Interviewer: The target is a tetratricopeptide repeat-containing protein from Microbulbifer.

Target sequence: MTNPIIARLRAQLDQGRDSPLLRFGLGSALFNEKAYGEAAEHLQLCVEQMPDHSAAWKLLGRSQLALGDYDRARKAFTSGLEVARMKGDKQVEREIEVFLRKADKLAGN

Starting nanobody, numbered sequentially along its chain: QVQLQESGGGLVQAGGSLRLSCTTSGLTRPPEALSWFRQAPGEEREFVGAIYGVFGDTDYADSVKGRFTISRDNAKNTFYLQMNSLKTEDTAVYYCAAKVYRYGRRYSKETYWGQGTQVTVSS

Computed backbone of the complex, before any changes:
């Protein structure tokens, strides 16, 4: 049975209500359900339209990290870190630094 | 190409324990999920539990929480279902599955299934 939040957001997307914020909401809900591949797809579309969305970059990188795609994850985290620093978002900056170090360590394996 | 094979099924007394194994081959990328399902005669296949991603978060059906544990050994390309405190209601064919995500222009997700192994819990 599909998560009701996911079903509602998909229905809005099917009705043509496509926006980067809807993509972020859908990607976030999919991430929480551990559907990392589909989460990454929507989050990628989010950051293409809203590249200053540091939390979306973070979650994109986390989705890719969970899939073992360390190169894509590092790229997403690097982009998110730059944006978080430029916007002064210290909380997201610190979180991304942790994930980036984890991605670097796993890529070395 | 991708193949999954269960083993470790059999007959066990209620209250007993059994460990199932699923050996995978042909996976070129870490799977998004490695799962156990079961199917009793005349019933639909039901989710038992899964281990997700490279970090190994787990999730379980309510009916087995606290009794069953999923683990994996990546070096052996094998994941396990440890079944404790077995009940007659746990009698079923148990299937392992691997969900694989493929990058592309459109989302692509494939699920590969094992052949199943019988678990019979007698009272």
């Amino acid at each position: 049975m599909t998560n009701p939040i996911i079903a509602r957001l998909r229905a809005q997307l099917d009705q043509g209500r496509d926006s980067p914020l809807l993509r972020f909401g859908l990607g976030s809900a999919l991430f929480n359900e551990k559907a990392y591949g589909e989460a990454a797809e929507h989050l990628q579309l989010c950051v293409e339209q809203m590249p200053d969305h540091s939390a979306a970059w973070k979650l994109l990188g986390r989705s890719q990290l969970a899939l073992g795609d360390y190169d894509r994850a590092r790229k997403a985290f690097t982009s998110g870190l730059e944006v978080a620093r430029m916007k002064g978002d210290k909380q997201v900056e610190r979180e991304i630094e942790v994930f980036l170090r984890k991605a670097d360590k796993l890529a070395g394996n | 190409q991708v193949q999954l094979q269960e083993s470790g099924g059999g007959l066990v007394q209620a209250g007993g324990s059994l460990r199932l194994s699923c050996t995978t081959s042909g996976l070129t990328r870490p799977p998004e999920a490695l799962s156990w399902f079961r199917q009793a005669p005349g019933e639909e296949r039901e989710f038992v539990g899964a281990i997700y991603g490279v970090f190994g978060d787990t999730d379980y059906a309510d009916s087995v929480k606290g009794r069953f544990t999923i683990s994996r050994d990546n070096a052996k390309n094998t994941f396990y279902l440890q079944m404790n405190s077995l009940k007659t209601e746990d009698t079923a064919v148990y299937y392992c599955a691997a969900k694989v995500y493929r990058y592309g222009r459109r989302y692509s997700k494939e699920t590969y299934w094992g052949q199943g192994t019988q678990v019979t819990v007698s009272s």

Designer: All structures and binding outcomes here are computed predictions, not measurements.

Interviewer: The first trial is Y52I, in the binder's CDR2, where Tyr52 packs against the target's Lys34. Is this variant predicted to hold on more tightly?

Designer: Seemingly not; its grip loosens. Ile52 only grazes Lys34, and the binder's Glu32 loses its packing on target Ala35. A flat ring probably supports the lysine's long side chain better. The starting design remains the baseline.

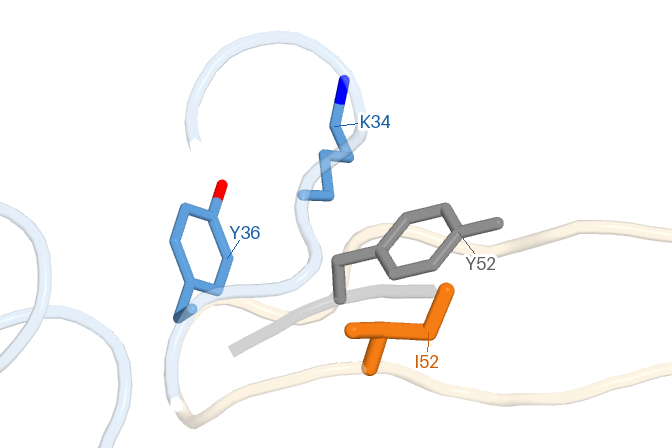
Y52I beside target Lys34 and Tyr36, with the old side chain gray, the new one orange and target residues blue. Throughout, dashed lines are the polar contacts of just the one model drawn; the description keeps to bonds found in a majority of the models.

Interviewer: F55L replaces a CDR2 ring resting on target Leu65, Ala66, Lys102 and Leu106. Is it predicted to harm or help?

Designer: Helpful, apparently. Leu55 only brushes Leu65 and Leu106, but the binder's Val54 gains packing on target Gly68. The smaller side chain may let the loop settle better. F55L joins the baseline.

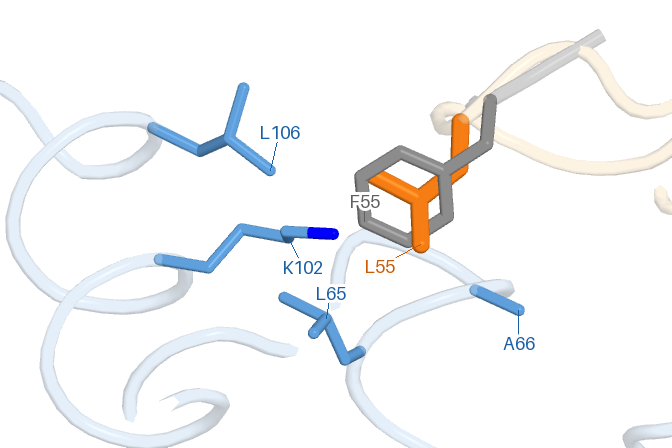
F55L with target Leu65, Ala66, Lys102 and Leu106.

Interviewer: Next is E32M+V54H+Y101K+K109D. In CDR1, Glu32 packs on target Ala35 and Leu67 and hydrogen-bonds to the backbone of Tyr36 and Gly37. Val54 pairs backbones with target Ala66. In CDR3, Tyr101 hydrogen-bonds to target Gly37 and Glu41, and Lys109 forms a salt bridge with Glu38. What's the predicted outcome?

Designer: A large reduction, with no reliable binding arrangement. Methionine cannot replace Glu32's hydrogen bonds, and Asp109 could repel Glu38, but no single substitution can be blamed.

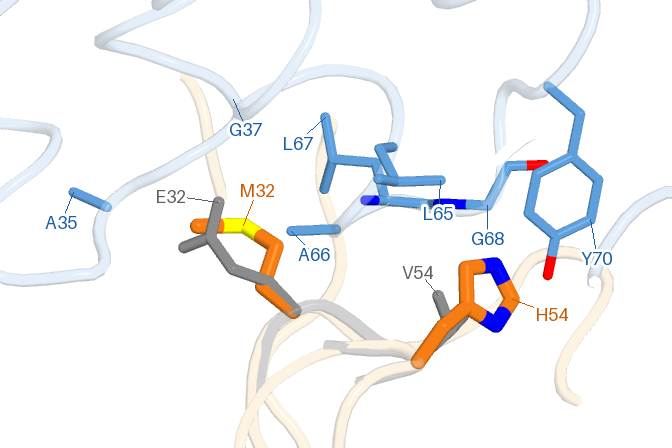
E32M and V54H laid onto the earlier pose, near target Ala35, Gly37 and Leu65 through Gly68.

Interviewer: In P30R+E32N+Y103F+S108K, Glu32 changes again. Pro30 grazes target Leu67, Tyr103 hydrogen-bonds to Asp69 and packs on Arg72, and Ser108 has no stable partner. Does this reduce the predicted hold?

Designer: Yes, sharply, and the placement becomes uncertain. Asparagine may be too short for Glu32's backbone bonds, though the other substitutions could also matter.

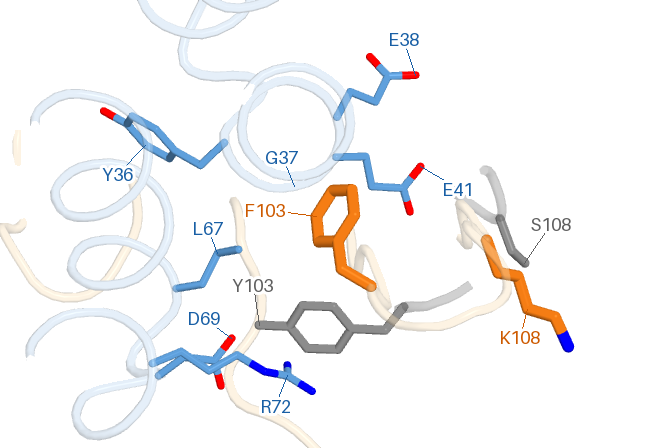
Y103F and S108K laid onto the earlier pose, with target Glu38, Glu41, Asp69 and Arg72.

Interviewer: K109R alters the lysine that pairs with target Glu38 and lies near the like-charged Arg10. Is a tighter grip expected?

Designer: Seemingly not; it stays similar. Arg109 keeps the salt bridge, so either positive side chain appears to serve. The binder's Glu32 loses its bond to target Tyr36, and the baseline stands.

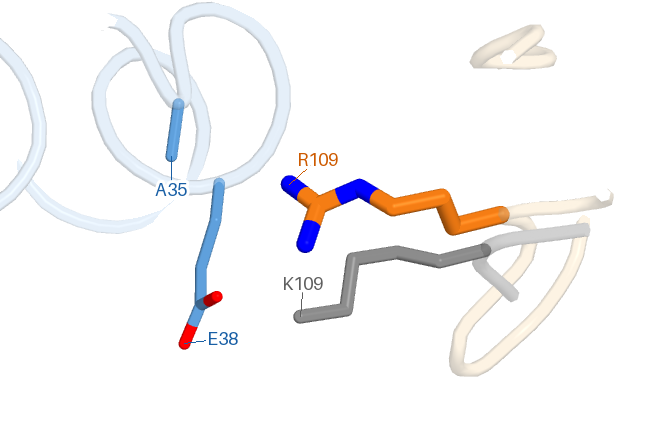
K109R with target Ala35 and Glu38.

Interviewer: Y107L removes a CDR3 ring that packs on target Glu41. Harmful or helpful in the model?

Designer: Neither, apparently. Leu107 makes no lasting contact, which suggests that this packing contributes little. The baseline keeps tyrosine.

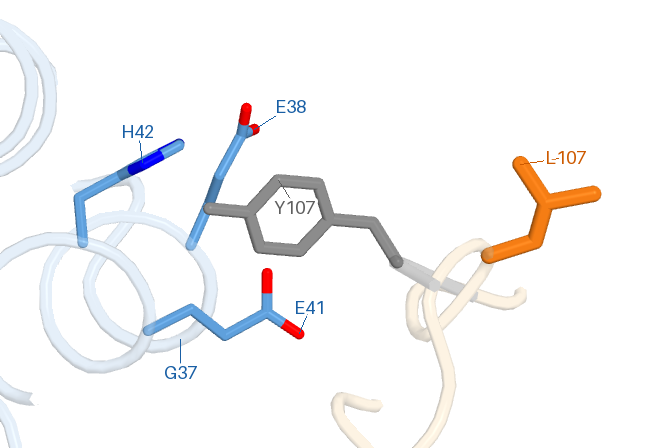
Y107L with target Gly37, Glu38, Glu41 and His42.

Interviewer: Now R29H+Y52R+G104S+Y107R. The binder's Arg29 forms a salt bridge with target Asp69, Tyr52 rests on Lys34, and Gly104 and Tyr107 lie by Glu41. What is the computed result?

Designer: A steep drop, without a trustworthy docked position. Histidine probably gives up the salt bridge, and Arg52 would bring positive charge beside Lys34. Either might contribute.

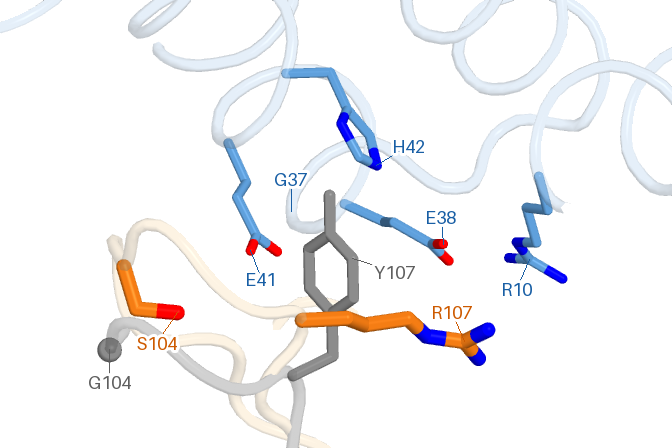
Y107R and G104S with target Arg10, Gly37, Glu38, Glu41 and His42.

Interviewer: E32D+Y101D+R102S+G104W changes both binder residues that bond to target Gly37, plus Arg102, which has no regular partner, and Gly104, which skims Glu41. Does the modelled hold weaken?

Designer: Yes, greatly, and no convincing complex emerges. Asp101 would face the acidic Glu41, Asp32 has less reach, and tryptophan could crowd the loop. These possibilities cannot be separated.

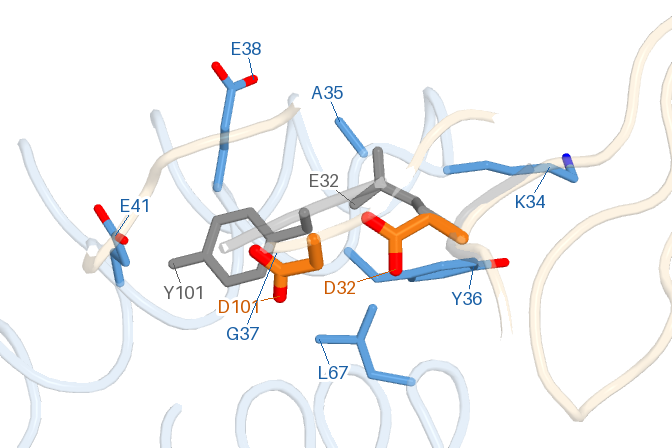
E32D and Y101D laid onto the earlier pose, with target Lys34 through Glu38, Glu41 and Leu67.

Interviewer: Y107F removes just the hydroxyl from the ring on target Glu41. Is the predicted grip tighter?

Designer: Seemingly not; it is much the same. Phe107, like leucine, finds no persistent contact, so this position looks tolerant. The baseline is unchanged.

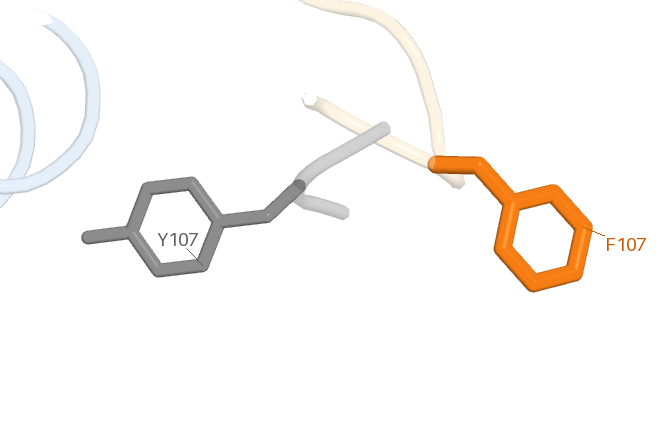
Y107F, with the old binder laid onto the new pose and no target residue close enough to draw.

Interviewer: Consider D57E+Y103D+R105K+K109R. CDR2's Asp57 brushes target Lys34 and Tyr36, Tyr103 contacts Asp69 and Arg72, Arg105 has no stable partner, and Lys109 pairs with Glu38. Is this expected to harm or help?

Designer: Helpful, apparently, and all four enter the baseline. Glu57 forms a salt bridge with Lys34, plausibly through its extra reach. Arg109 now packs on target Ala35, while Asp103 and Lys105 have no steady contacts. The binder's Pro30 gains packing on target Leu67, and Tyr101 loses its bond to Gly37. K109R alone made little predicted difference, and the others are not isolated, so the credit belongs to the set.

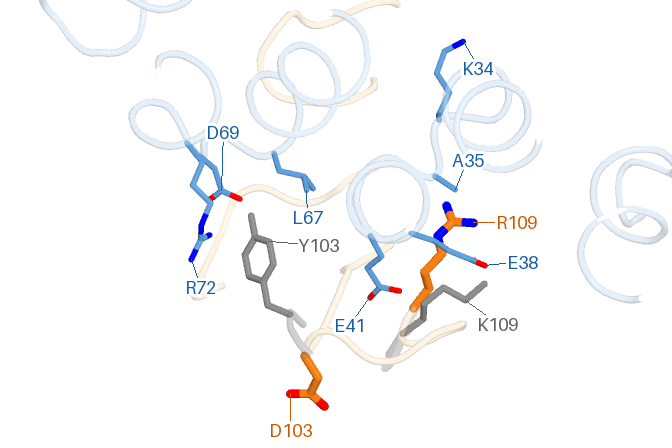
Y103D and K109R with target Lys34, Ala35, Glu38, Glu41, Asp69 and Arg72.

Interviewer: Y52R+E57D+K105R+Y107L changes both binder residues on target Lys34, the unengaged Lys105, and Tyr107, now packing on Glu38. What's the predicted outcome?

Designer: A large reduction, with no dependable pose. Lys34 could lose both its ring and its salt bridge while gaining a positive neighbour, although that is only an inference.

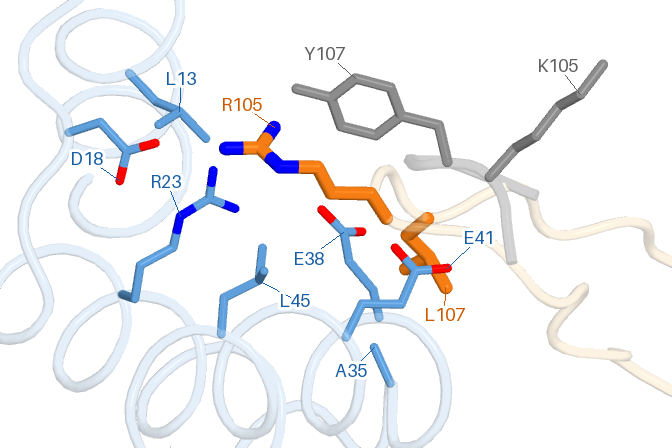
Y107L and K105R laid onto the earlier pose, with target residues including Arg23, Glu38 and Glu41.

Interviewer: E32Q+E57D+K105R+R109K neutralizes the glutamate bonded to the target's backbone and restores three starting residues. Of those being replaced, Glu57 pairs with target Lys34 and Arg109 touches Ala35. Is the predicted hold reduced?

Designer: Yes, severely, and the binder has no clear placement. Glutamine may accept those backbone hydrogen bonds less well than glutamate, but the reversions cloud the explanation.

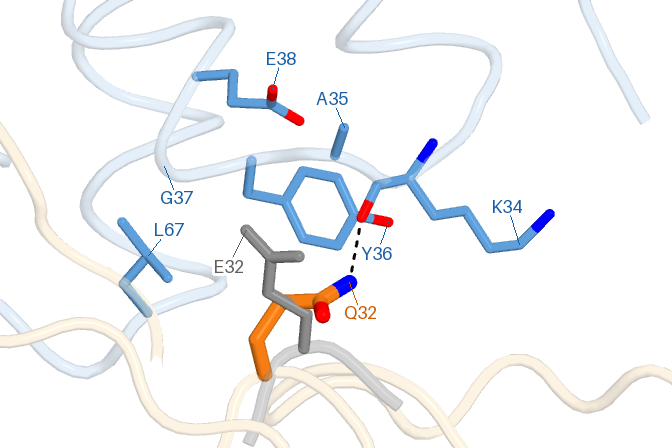
E32Q with target Lys34 through Glu38 and Leu67.

Interviewer: In V54N+Y101T+G104H+Y107K, Val54 starts against target Ala66, Tyr101 packs on Gly37 and bonds to Glu41, Gly104 grazes Glu41, and Tyr107 rests on Glu38. Does the model show a tighter hold?

Designer: No; the grip loosens greatly, and the arrangement is unreliable. Threonine probably cannot span Gly37 and Glu41, and asparagine may suit the nonpolar Ala66 poorly. Neither is tested alone.

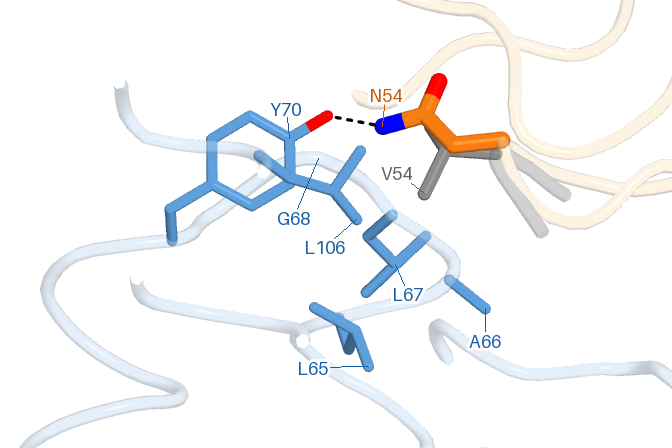
V54N with target Leu65 through Gly68, Tyr70 and Leu106.

Interviewer: R29L replaces the CDR1 arginine paired with target Asp69. Is it predicted to be harmful or helpful?

Designer: Very harmful, apparently. Leu29 makes no sustained contact, and the binder's Arg109 comes off target Ala35. As a lone substitution, it gives good reason to think the salt bridge anchors the binder.

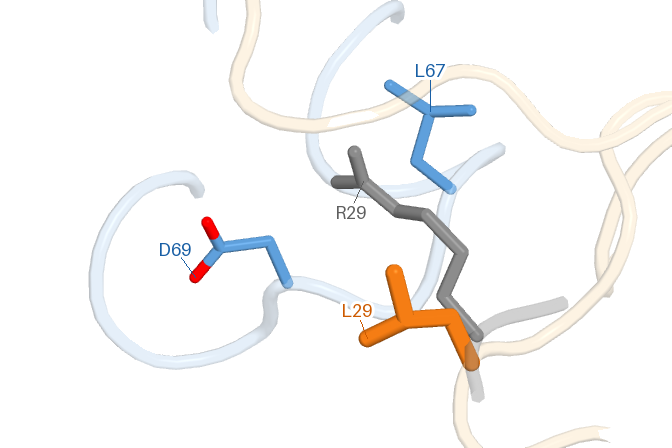
R29L with target Leu67 and Asp69.

Interviewer: Y52W enlarges the ring on target Lys34. What happens to computed binding?

Designer: A large reduction. Trp52 still packs on Lys34, though the binder's Arg109 loses target Ala35. The contacts don't explain so large a fall; perhaps the bulkier ring shifts the fit.

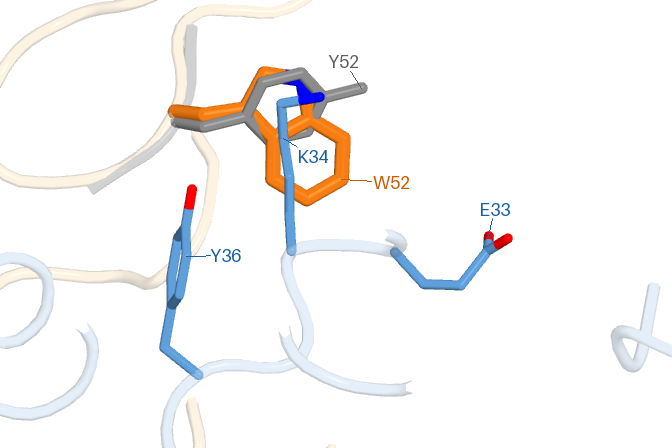
Y52W with target Glu33, Lys34 and Tyr36.

Interviewer: E32N+K105R+Y107G+T111I changes Glu32, bonded to target Tyr36 and Gly37, and Tyr107, resting on Glu38. Lys105 and Thr111 lack stable partners. Does the expected hold suffer?

Designer: Yes, heavily, with no credible pose. Losing Glu32 is again a suspect, but glycine might also make CDR3 too flexible.

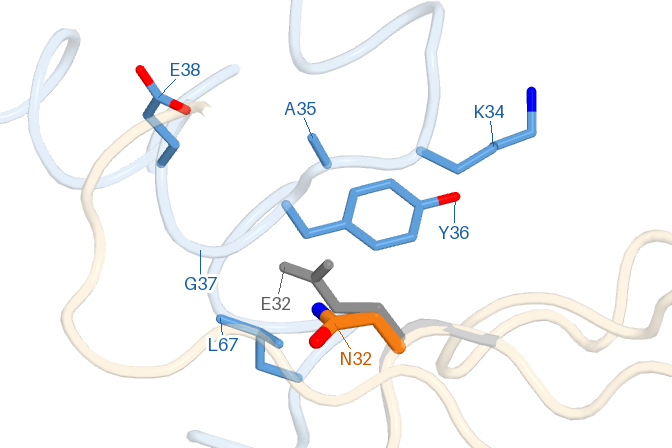
E32N laid onto the earlier pose, with target Lys34 through Glu38 and Leu67.

Interviewer: With P30R+E57D+K105R+Y107L, the outgoing Pro30 packs on target Leu67, Glu57 pairs with Lys34, Lys105 is unengaged, and Tyr107 touches Glu38. Is a firmer grip predicted?

Designer: Seemingly not; it is far looser, and the position is unresolved. Replacing the rigid proline could disturb CDR1, and shortening Glu57 could break its salt bridge. Their shares are unknown.

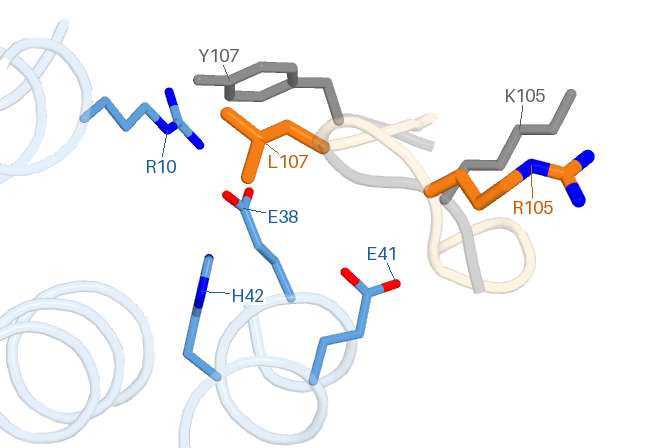
Y107L and K105R laid onto the earlier pose, with target Arg10, Glu38, Glu41 and His42.

Interviewer: Y52E swaps the ring on target Lys34 for an acid. Harmful or helpful, by prediction?

Designer: Very harmful, apparently, leaving no well-defined complex. Opposite charge is evidently not enough. Taken with isoleucine and tryptophan, this suggests that the site prefers tyrosine's particular size and shape.

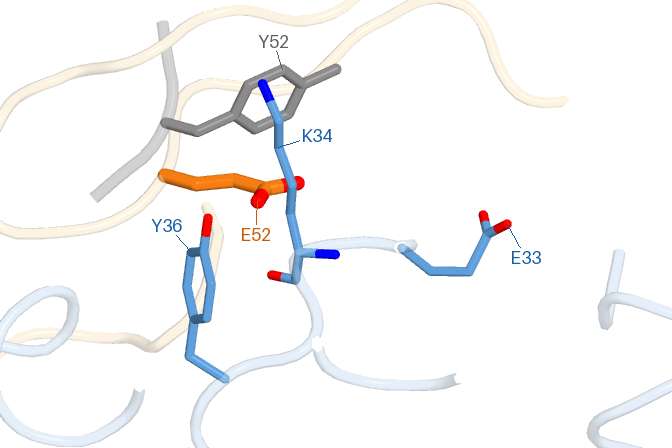
Y52E with target Glu33, Lys34 and Tyr36.

Interviewer: Which design comes out best overall?

Designer: The one carrying F55L+D57E+Y103D+R105K+K109R. It is predicted to bind far better than the start, with moderate confidence in its interface.

Its sequence is: QVQLQESGGGLVQAGGSLRLSCTTSGLTRPPEALSWFRQAPGEEREFVGAIYGVLGETDYADSVKGRFTISRDNAKNTFYLQMNSLKTEDTAVYYCAAKVYRDGKRYSRETYWGQGTQVTVSS

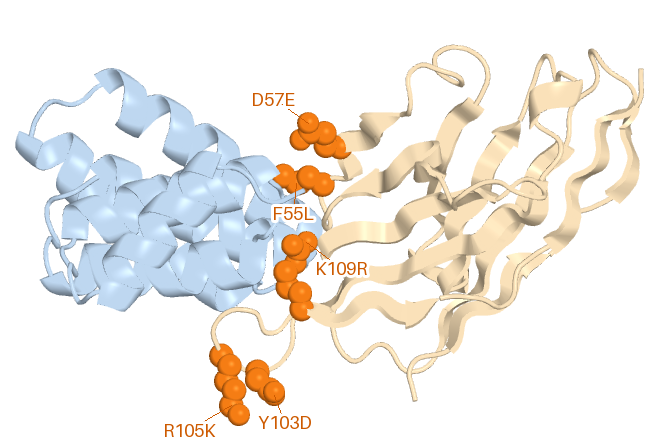
The final complex, with the target pale blue, the binder pale orange and side chains that differ from the start as orange spheres.

Interviewer: What does this target want from a binder?

Designer: The predictions favor engaging two stretches of the target, Lys34 to Glu41 and Ala66 to Asp69. Single substitutions give the clearest guidance on the binder: keep Arg29 opposite Asp69, keep Tyr52 against Lys34, and prefer leucine to phenylalanine at 55.

With less certainty, they favor Glu57 reaching Lys34, Glu32 accepting backbone bonds from Tyr36 and Gly37, and Tyr101 spanning Gly37 and Glu41. The compact, nonpolar Pro30 and Val54 suit Leu67 and Ala66. Every variant replacing Glu32, Val54 or Tyr101 has far weaker predicted binding, but always alongside other substitutions. Positions 107 and 109 look more forgiving, at least on the earlier baseline.

The predictions argue against removing the charge at 29, resizing or charging the side chain at 52, and replacing several of these anchors at once.